Antibody edits against a YciI family protein

A lone aspartate stands among the alanines, leucines and valines of a largely nonpolar, partly helical patch on our target, a YciI family protein from Actinomycetes. The binder is an antibody Fv, with VH and VL each numbered sequentially. Every complex here is modeled, and every outcome is a prediction drawn from those models, with nothing measured.

Target: MADARTPSLLREDYWLVLSRPLPSTTAADIAALVDEHLAWLLVLESDGKILMSGPFLEGPAVGPGSGITVLRADSAEEASRLASQDPFVVAGLRTFDTYRWQLNEGSIGITVSLGTGTYTWH

Starting Fv: VH: EVKLVESGGGLVQPGGSLKLSCATSGFYMRLYDLYWVRQNSEKRLEWVAFISDKDSDRFYADIVKGRFTISRDNAKNTLYLQMSRLKSEDTAMYYCTRTFNLGWFLPDDDAITSDWGQGTLVTVSA VL: DIQMTQTTSSLSASLGDRVTISCRASQDIGNKLNWYQQKPDGTVKLLIFYADDLQSGVPSRFSGSGSGTDYSLTISNLEQEDIATYFCQQDKYSPPTFGGGTKLEIL

The two are predicted to dock like this:
């Protein structure tokens, strides 16, 4: 039974995949495989393997295919296996590093509109 | 393989109406912005109408505003162009196009019209 | 709207030649310039985007260059399949606009 006076953080562990393009990777290379990459991501999402995913839009690490994918995986080995199946990785267009990442703080607001079947992010 | 196939073109009198369809396959249509582009008898290309992946943003060239309506049915993988009060100037080959926004993977908000259908001919003649 | 000008509307050349097709924008478009090939049967393909990036599957004899308002498409070692009309298009500003096209014929 939790002590009500003990600080409580979420403490949920995930695997963060940080992806970076190779120096030779061009926007054309990425564009040629984007449909395959999205198909792969959406299968992982439907299988419940993705917490969140998205590209970097600004910053020192930004490049063709750069970004973060946060995975629900049982081990570093599983996270690396899933990430290595990425069509961009298979084609040699980007590499990745994996990190065991703990989600502790944050707030998420969602309004669901029942009549229209839509939602709004807060 | 990405495919876009237009249909519904034909001969119509001035003031008439016509509905074009574009059947898509080989990609998740709901993720992409789509355009209608037309080519007139002088071989000039011009954009006609745009619909975003959210289905809520629709934009039209000034010369077709109020006469044409773009819509999409993501469940049927089909883009539409409803044309009304047609004029002889609307005679053209109409192409369905997929616009790929590289902002998913690059810092710039660049839209690239990467894939085109074969076109469907609309002729407006008395 | 941004005016895109291809001053040469028609161009004749021989197999094996090098040709250059020019395109000028009415204002700086920051390399957001695309080149399309339209075959005689009406099919349209993207050749080049961002002024000089070659689309996947396009032969390396095609190249793009330019910046600011002035852009060029170069085709080296012309082949029979290169008979087409070539269009430039800007996508920096809405609406996207096209050049008038340059028809390439082989003697």
């Amino acid at each position: 039974m939790a002590d009500a006076r003990t600080p409580s953080l979420l403490r949920e562990d995930y695997w963060l995949v940080l992806s970076r393009p190779l120096p030779s990777t061009t926007a054309a290379d990425i564009a040629a495989l984007v449909d395959e990459h999205l198909a792969w991501l959406l299968v992982l999402e439907s299988d419940g393997k993705i917490l969140m995913s998205g590209p970097f839009l600004e910053g020192p690490a930004v490049g063709p295919g750069s970004g973060i994918t946060v995975l629900r995986a049982d081990s570093a080995e599983e996270a690396s296996r899933l990430a290595s199946q990425d069509p961009f990785v298979v084609a040699g267009l980007r590499t990745f590093d994996t990190y065991r990442w703990q989600l502790n703080e944050g707030s998420i607001g969602i309004t669901v509109s029942l009549g229209t079947g839509t939602y709004t992010w807060h | 393989e990405v495919k876009l196939v237009e249909s519904g073109g034909g001969l119509v009198q001035p003031g008439g109406s016509l509905k074009l369809s574009c059947a898509t396959s080989g990609f998740y249509m709901r993720l992409y912005d789509l355009y209608w582009v037309r080519q007139n008898s002088e071989k000039r290309l011009e954009w006609v109408a745009f619909i975003s992946d959210k289905d809520s943003d629709r934009f039209y060239a000034d010369i077709v505003k109020g006469r044409f309506t773009i819509s999409r049915d993501n469940a049927k993988n089909t883009l539409y162009l409803q044309m009304s009060r047609l004029k002889s100037e609307d005679t053209a080959m109409y192409y369905c196009t997929r616009t790929f926004n590289l902002g998913w993977f690059l810092p710039d908000d660049d839209a690239i019209t990467s894939d085109w259908g074969q076109g469907t001919l609309v002729t407006v003649s008395a | 709207d941004i005016q895109m000008t291809q001053t040469t509307s028609s161009l004749s050349a021989s197999l094996g030649d090098r040709v250059t097709i020019s395109c000028r924008a009415s204002q700086d478009i920051g390399n957001k310039l695309n080149w399309y090939q339209q075959k005689p049967d009406g099919t349209v393909k993207l050749l080049i985007f961002y002024a000089d990036d070659l689309q996947s599957g396009v032969p390396s004899r095609f190249s793009g260059s330019g910046s600011g308002t002035d852009y060029s498409l170069t085709i080296s070692n012309l082949e029979q399949e290169d008979i087409a009309t070539y269009f430039c298009q800007q996508d920096k500003y809405s609406p996207p606009t096209f050049g008038g096209g340059t028809k390439l014929e082989i003697l």

That aspartate, target D35, forms a salt bridge with VH R98 and a hydrogen bond with VH Y32. CDR-H1 lies against target L38, A39 and L42, while CDR-H3 reaches from target V34 to the loop around G65. Each variant is compared with the parent sequence, the best design so far.

What happens with VH F100W, VH P107I and VL F49R?

Result: The variant ranks lower. In the parent, VH F100 touches target A31 and V34, VH P107 meets V62, and VL F49 covers A27 and A28. Arginine may suit those alanines poorly, but the variant cannot be placed reliably and no edit is isolated.

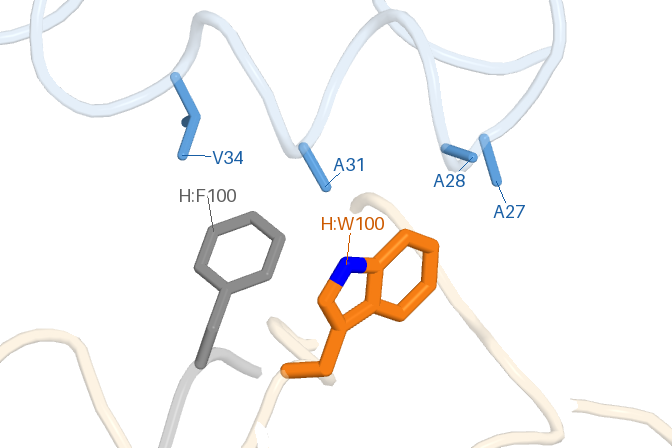
VH F100W is shown with the old side chain gray, the new one orange, and target A27, A28, A31 and V34 blue. These views use one predicted model apiece and draw its polar contacts as dashes; the description keeps to bonds found in a majority of the models.

What does VH T99F do alone?

Result: The rank is essentially unchanged, and the parent stays. Neither side chain holds a target contact. Nearby, VH L102 gains target V34 and VH L106 gains I30, while VH F105 loses its packing and backbone hydrogen bond with G65. These shifts may cancel.

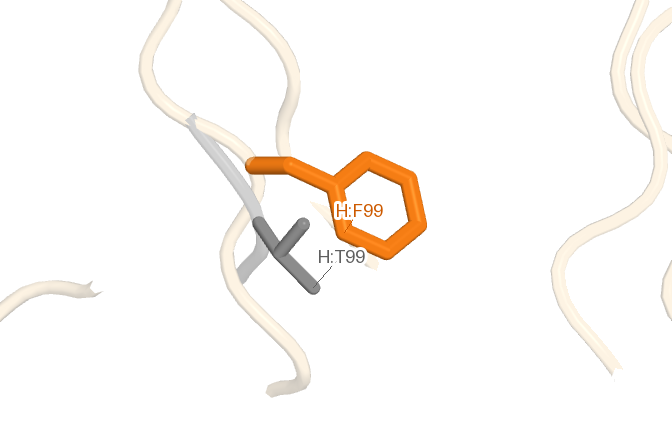
VH T99F is shown with no target residue close enough to draw.

How about VH Y28P, F105L and D109P?

Result: Predicted affinity decreases. In the parent, VH Y28 rests on target A39 and L42, VH F105 nestles among I30, V34, H37, G65 and F88, and VH D109 has no steady partner. The new arrangement is uncertain, though the prolines could distort their loops.

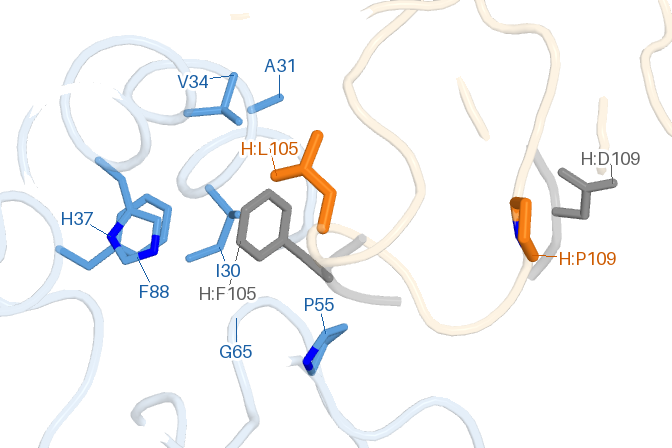
VH F105L and D109P appear with target I30, V34, H37, G65 and F88.

What follows from VH Y32I, R98V and F105I?

Result: This combination ranks lower. Isoleucine and valine cannot supply the hydrogen bond and salt bridge to target D35, and the ring beside target F88 also goes. Leaving the aspartate unpaired is a plausible cost, but no dependable model confirms it.

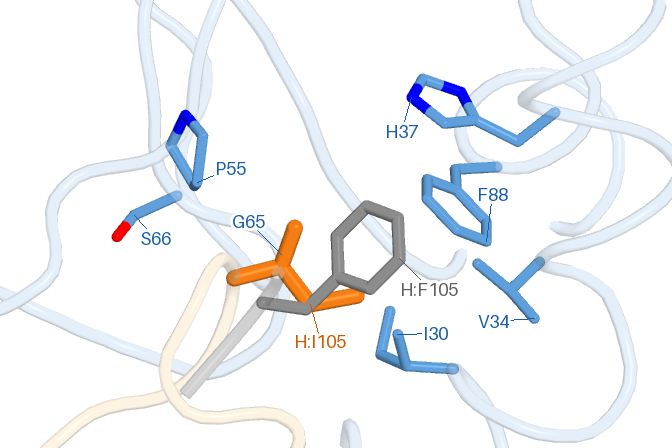
VH F105I appears with target I30, V34, H37 and F88.

Where do VH Y28D, VH G103A and VL S56G take us?

Result: Predicted affinity decreases. The parent's VH G103 only grazes target P55 and L57, as VL S56 does A32. The new contacts are unresolved, but replacing VH Y28 with a charge beside nonpolar target A39 and L42 may be unfavorable.

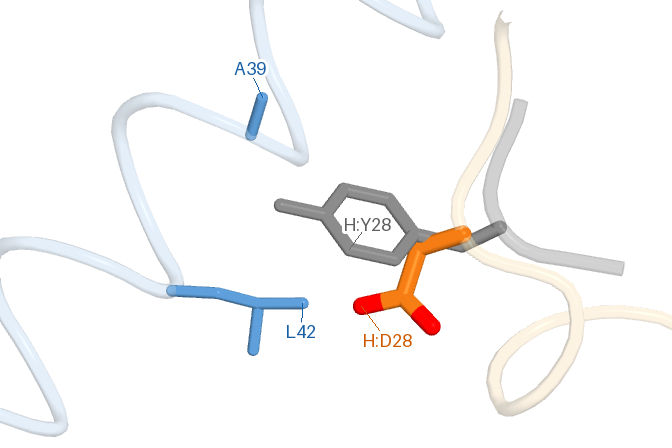
VH Y28D appears beside target A39 and L42.

And VH D108G by itself?

Result: It ranks lower, with no trustworthy placement on the target. This CDR-H3 aspartate has no steady target contact to lose, so contacts do not explain the drop.

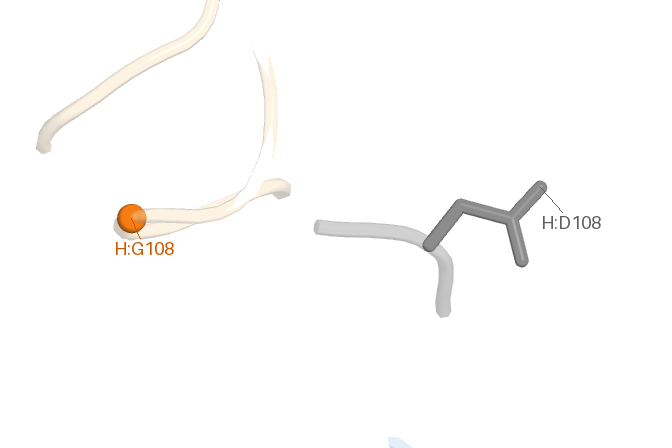
VH D108G is laid onto the parent's pose, with no target residue within drawing range.

What comes of VH M29F, VH Y32F and VL D53Q?

Result: The variant ranks higher and becomes the parent sequence. Losing its hydroxyl, VH residue 32 trades the hydrogen bond to target D35 for packing against L38. VH Y28 also gains target L38, while VH F105 loses H37. VH residue 29 still lacks a steady contact, and VL residue 53 shifts from brushing target A27 to brushing T26 and A28. Better cover of target L38 may help, though the edits cannot be separated.

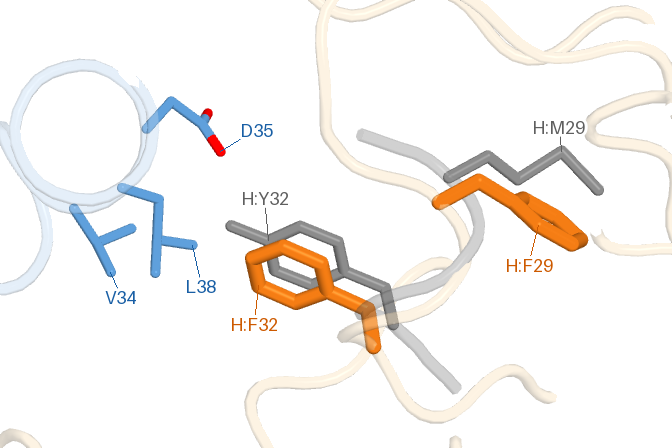
VH Y32F and M29F appear with target V34, D35 and L38.

What about VH R98F with VL F49V and S56V?

Result: Predicted affinity decreases sharply. The edits remove the salt bridge to target D35, shrink the side chain over A27 and A28, and replace a serine against A32. With the new complex unresolved, the lost charge pairing is only a suspect.

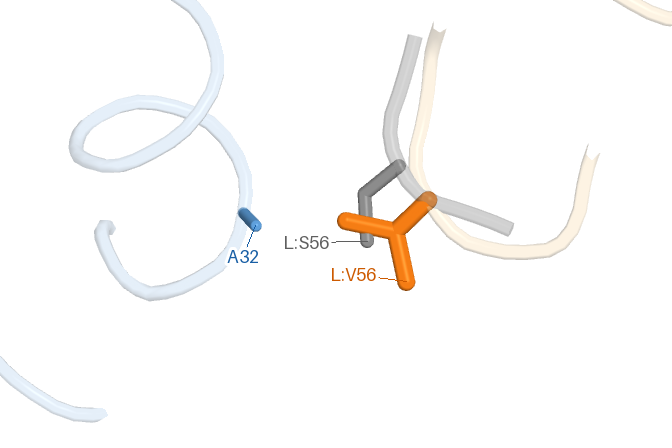
VL S56V is laid onto the parent's pose beside target A32.

How does VH D110I fare?

Result: It ranks higher and is carried forward. Neither residue steadily touches the target, yet VH L102 gains target A27 and A31, VH F105 regains H37, and VH F100 releases A31. The benefit seems indirect, perhaps through a resettling of CDR-H3.

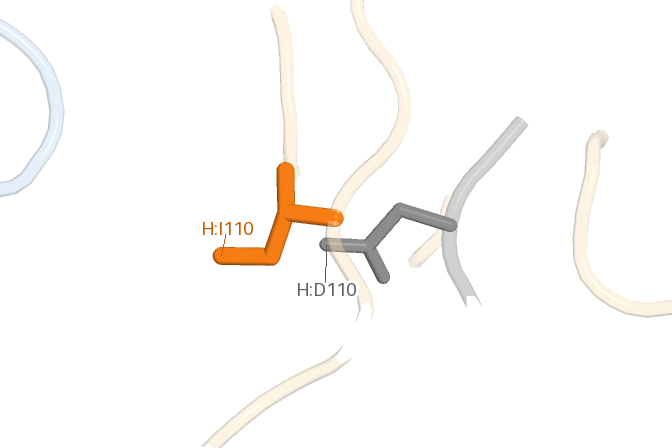
VH D110I is shown without target residues, none being near enough.

What does VH F105L do on its own?

Result: Predicted affinity holds about level, so the parent keeps phenylalanine. Leucine retains target I30 but gives up V34, H37, F88 and the backbone bond to G65. VH L102 and VL Q53 also lose target A27. The ring appears dispensable, although the contacts do not explain why these losses cost so little.

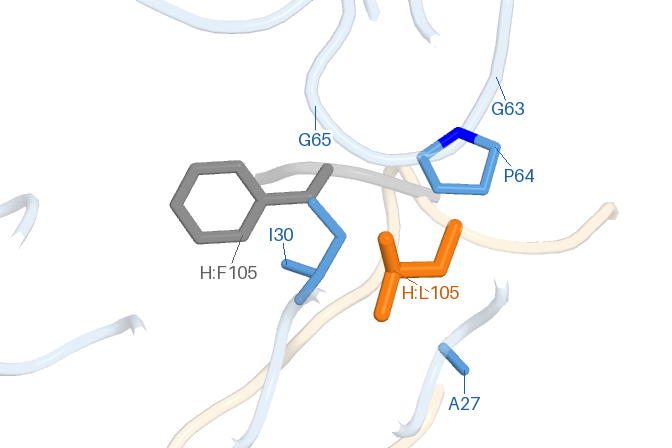
VH F105L appears with target A27, I30, P64 and G65, the old binder laid onto the new pose.

Suppose we make VH L102K, G103Y and I112T?

Result: The design ranks lower. Lysine loses the leucine's packing on target A27 and A31, tyrosine merely grazes P55, and threonine loses a faint touch on A31. The binder shifts: VH F100 moves from target V34 to A31, VH W104 gains P55, and VH F105 leaves I30 and V34. Poorer nonpolar cover of the helix may be responsible.

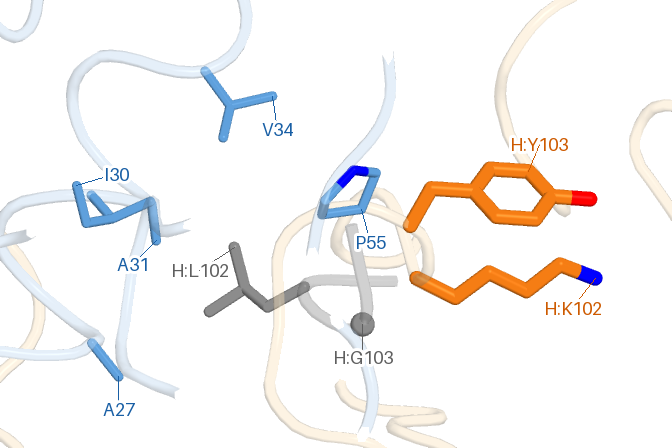
VH G103Y and L102K appear with target A27, A31, V34 and P55.

What should we expect from VH Y28F, VH L106M and VL Q55R?

Result: Predicted affinity increases, and all three edits join the parent sequence. VH F28 keeps target L38, A39 and L42, VH M106 keeps A27 and P64, and VL residue 55 remains without a steady partner. Shedding a hydroxyl may suit the leucine patch, but these unchanged contacts do not identify a cause.

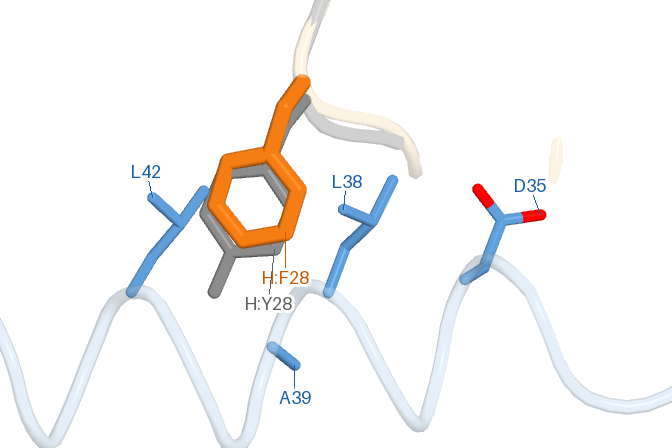
VH Y28F appears with target D35, L38, A39 and L42.

How do VH R30D, R98S and L102F compare?

Result: The variant ranks far lower and cannot be positioned with confidence. In the parent, VH R30 skims target L42, VH R98 pairs with D35, and VH L102 covers A27 and A31. Removing arginines and adding an acid may disfavor approach to target D35, and the larger ring could also crowd the helix.

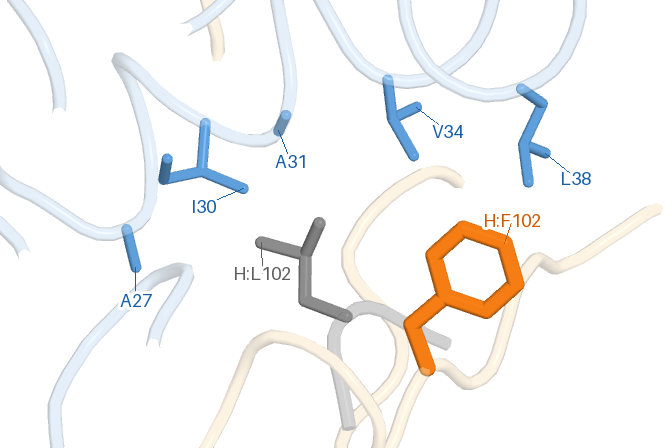
VH L102F appears with target A27, I30, A31 and V34.

What if the edits are VH F100A, G103D and F105S?

Result: Predicted affinity decreases steeply. Small side chains replace the rings that cover target I30, V34, H37, L38 and F88, and an acid replaces the glycine near L57. Lost hydrophobic burial is a likely reason, though the new geometry is uncertain.

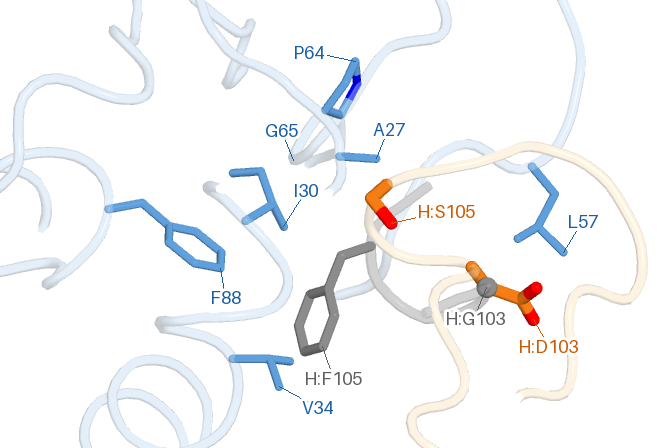
VH F105S and G103D appear with target I30, V34, L57, G65 and F88.

Where do VH F28N, VL F49Y and VL L54R land?

Result: They rank far lower. In the parent, VH F28 covers target L38, A39 and L42, VL F49 covers A27, A28 and A31, and VL L54 brushes A28. Each edit adds polarity beside nonpolar surface, a possible cause that the unreliable model cannot confirm.

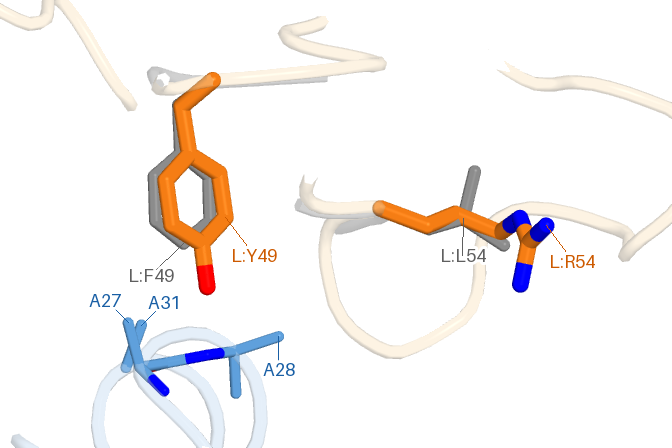
VL F49Y and L54R are laid onto the parent's pose beside target A27, A28 and A31.

What do VH R58T, F105L and D108G do together?

Result: The variant ranks higher, and its edits are kept. VH L105 holds target I30, F88 and the backbone bond to G65 while giving up V34, H37 and L38. Its neighbors may compensate: VH W104 gains target V34 and H37, and VH F32 gains V34, although VH P107 loses G63. VH residues 58 and 108 make no steady contact before or after. Since F105L alone is neutral and D108G alone ranks lower in earlier parents, the gain may reflect R58T, the combination or the changed background.

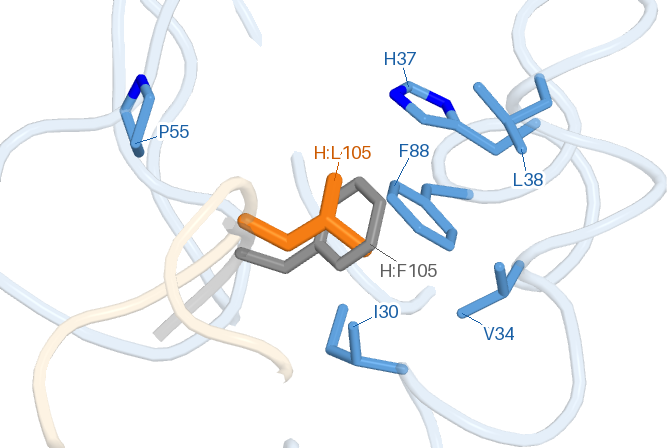
VH F105L appears with target I30, V34, H37, L38 and F88.

This last variant is the best overall. It ranks far higher than the start, and its interface is predicted with moderate confidence.

Final Fv: VH: EVKLVESGGGLVQPGGSLKLSCATSGFFFRLFDLYWVRQNSEKRLEWVAFISDKDSDTFYADIVKGRFTISRDNAKNTLYLQMSRLKSEDTAMYYCTRTFNLGWLMPGDIAITSDWGQGTLVTVSA VL: DIQMTQTTSSLSASLGDRVTISCRASQDIGNKLNWYQQKPDGTVKLLIFYADQLRSGVPSRFSGSGSGTDYSLTISNLEQEDIATYFCQQDKYSPPTFGGGTKLEIL

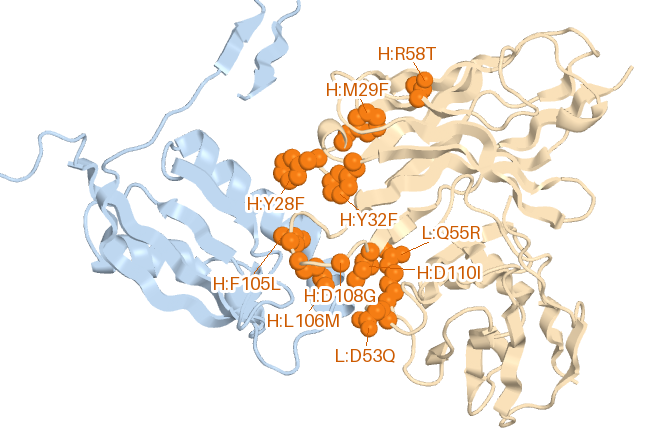
The whole final complex shows the target pale blue, the binder pale orange, and side chains that differ from the start as orange spheres.

So what does this target want? The predictions favor a salt bridge surrounded by nonpolar packing. VH R98 pairs with target D35, and every variant replacing it ranks lower, though always alongside other edits. Phenylalanines at VH 28 and 32, with VH L31, cover the surface around target L38. VH F100, L102 and W104 and VL F49 supply hydrophobic bulk along the target from A27 to L38, while VH M106 and P107 meet its loop at P64 and V62. VH 105 accepts phenylalanine or leucine against target I30 and F88, with its backbone bonded to G65. Even without a steady contact, isoleucine is favored over aspartate at VH 110.

The predictions disfavor combinations that leave target D35 unpaired, put polar or charged groups against the alanine and leucine patches, or cut the large CDR-H3 side chains down to alanine and serine.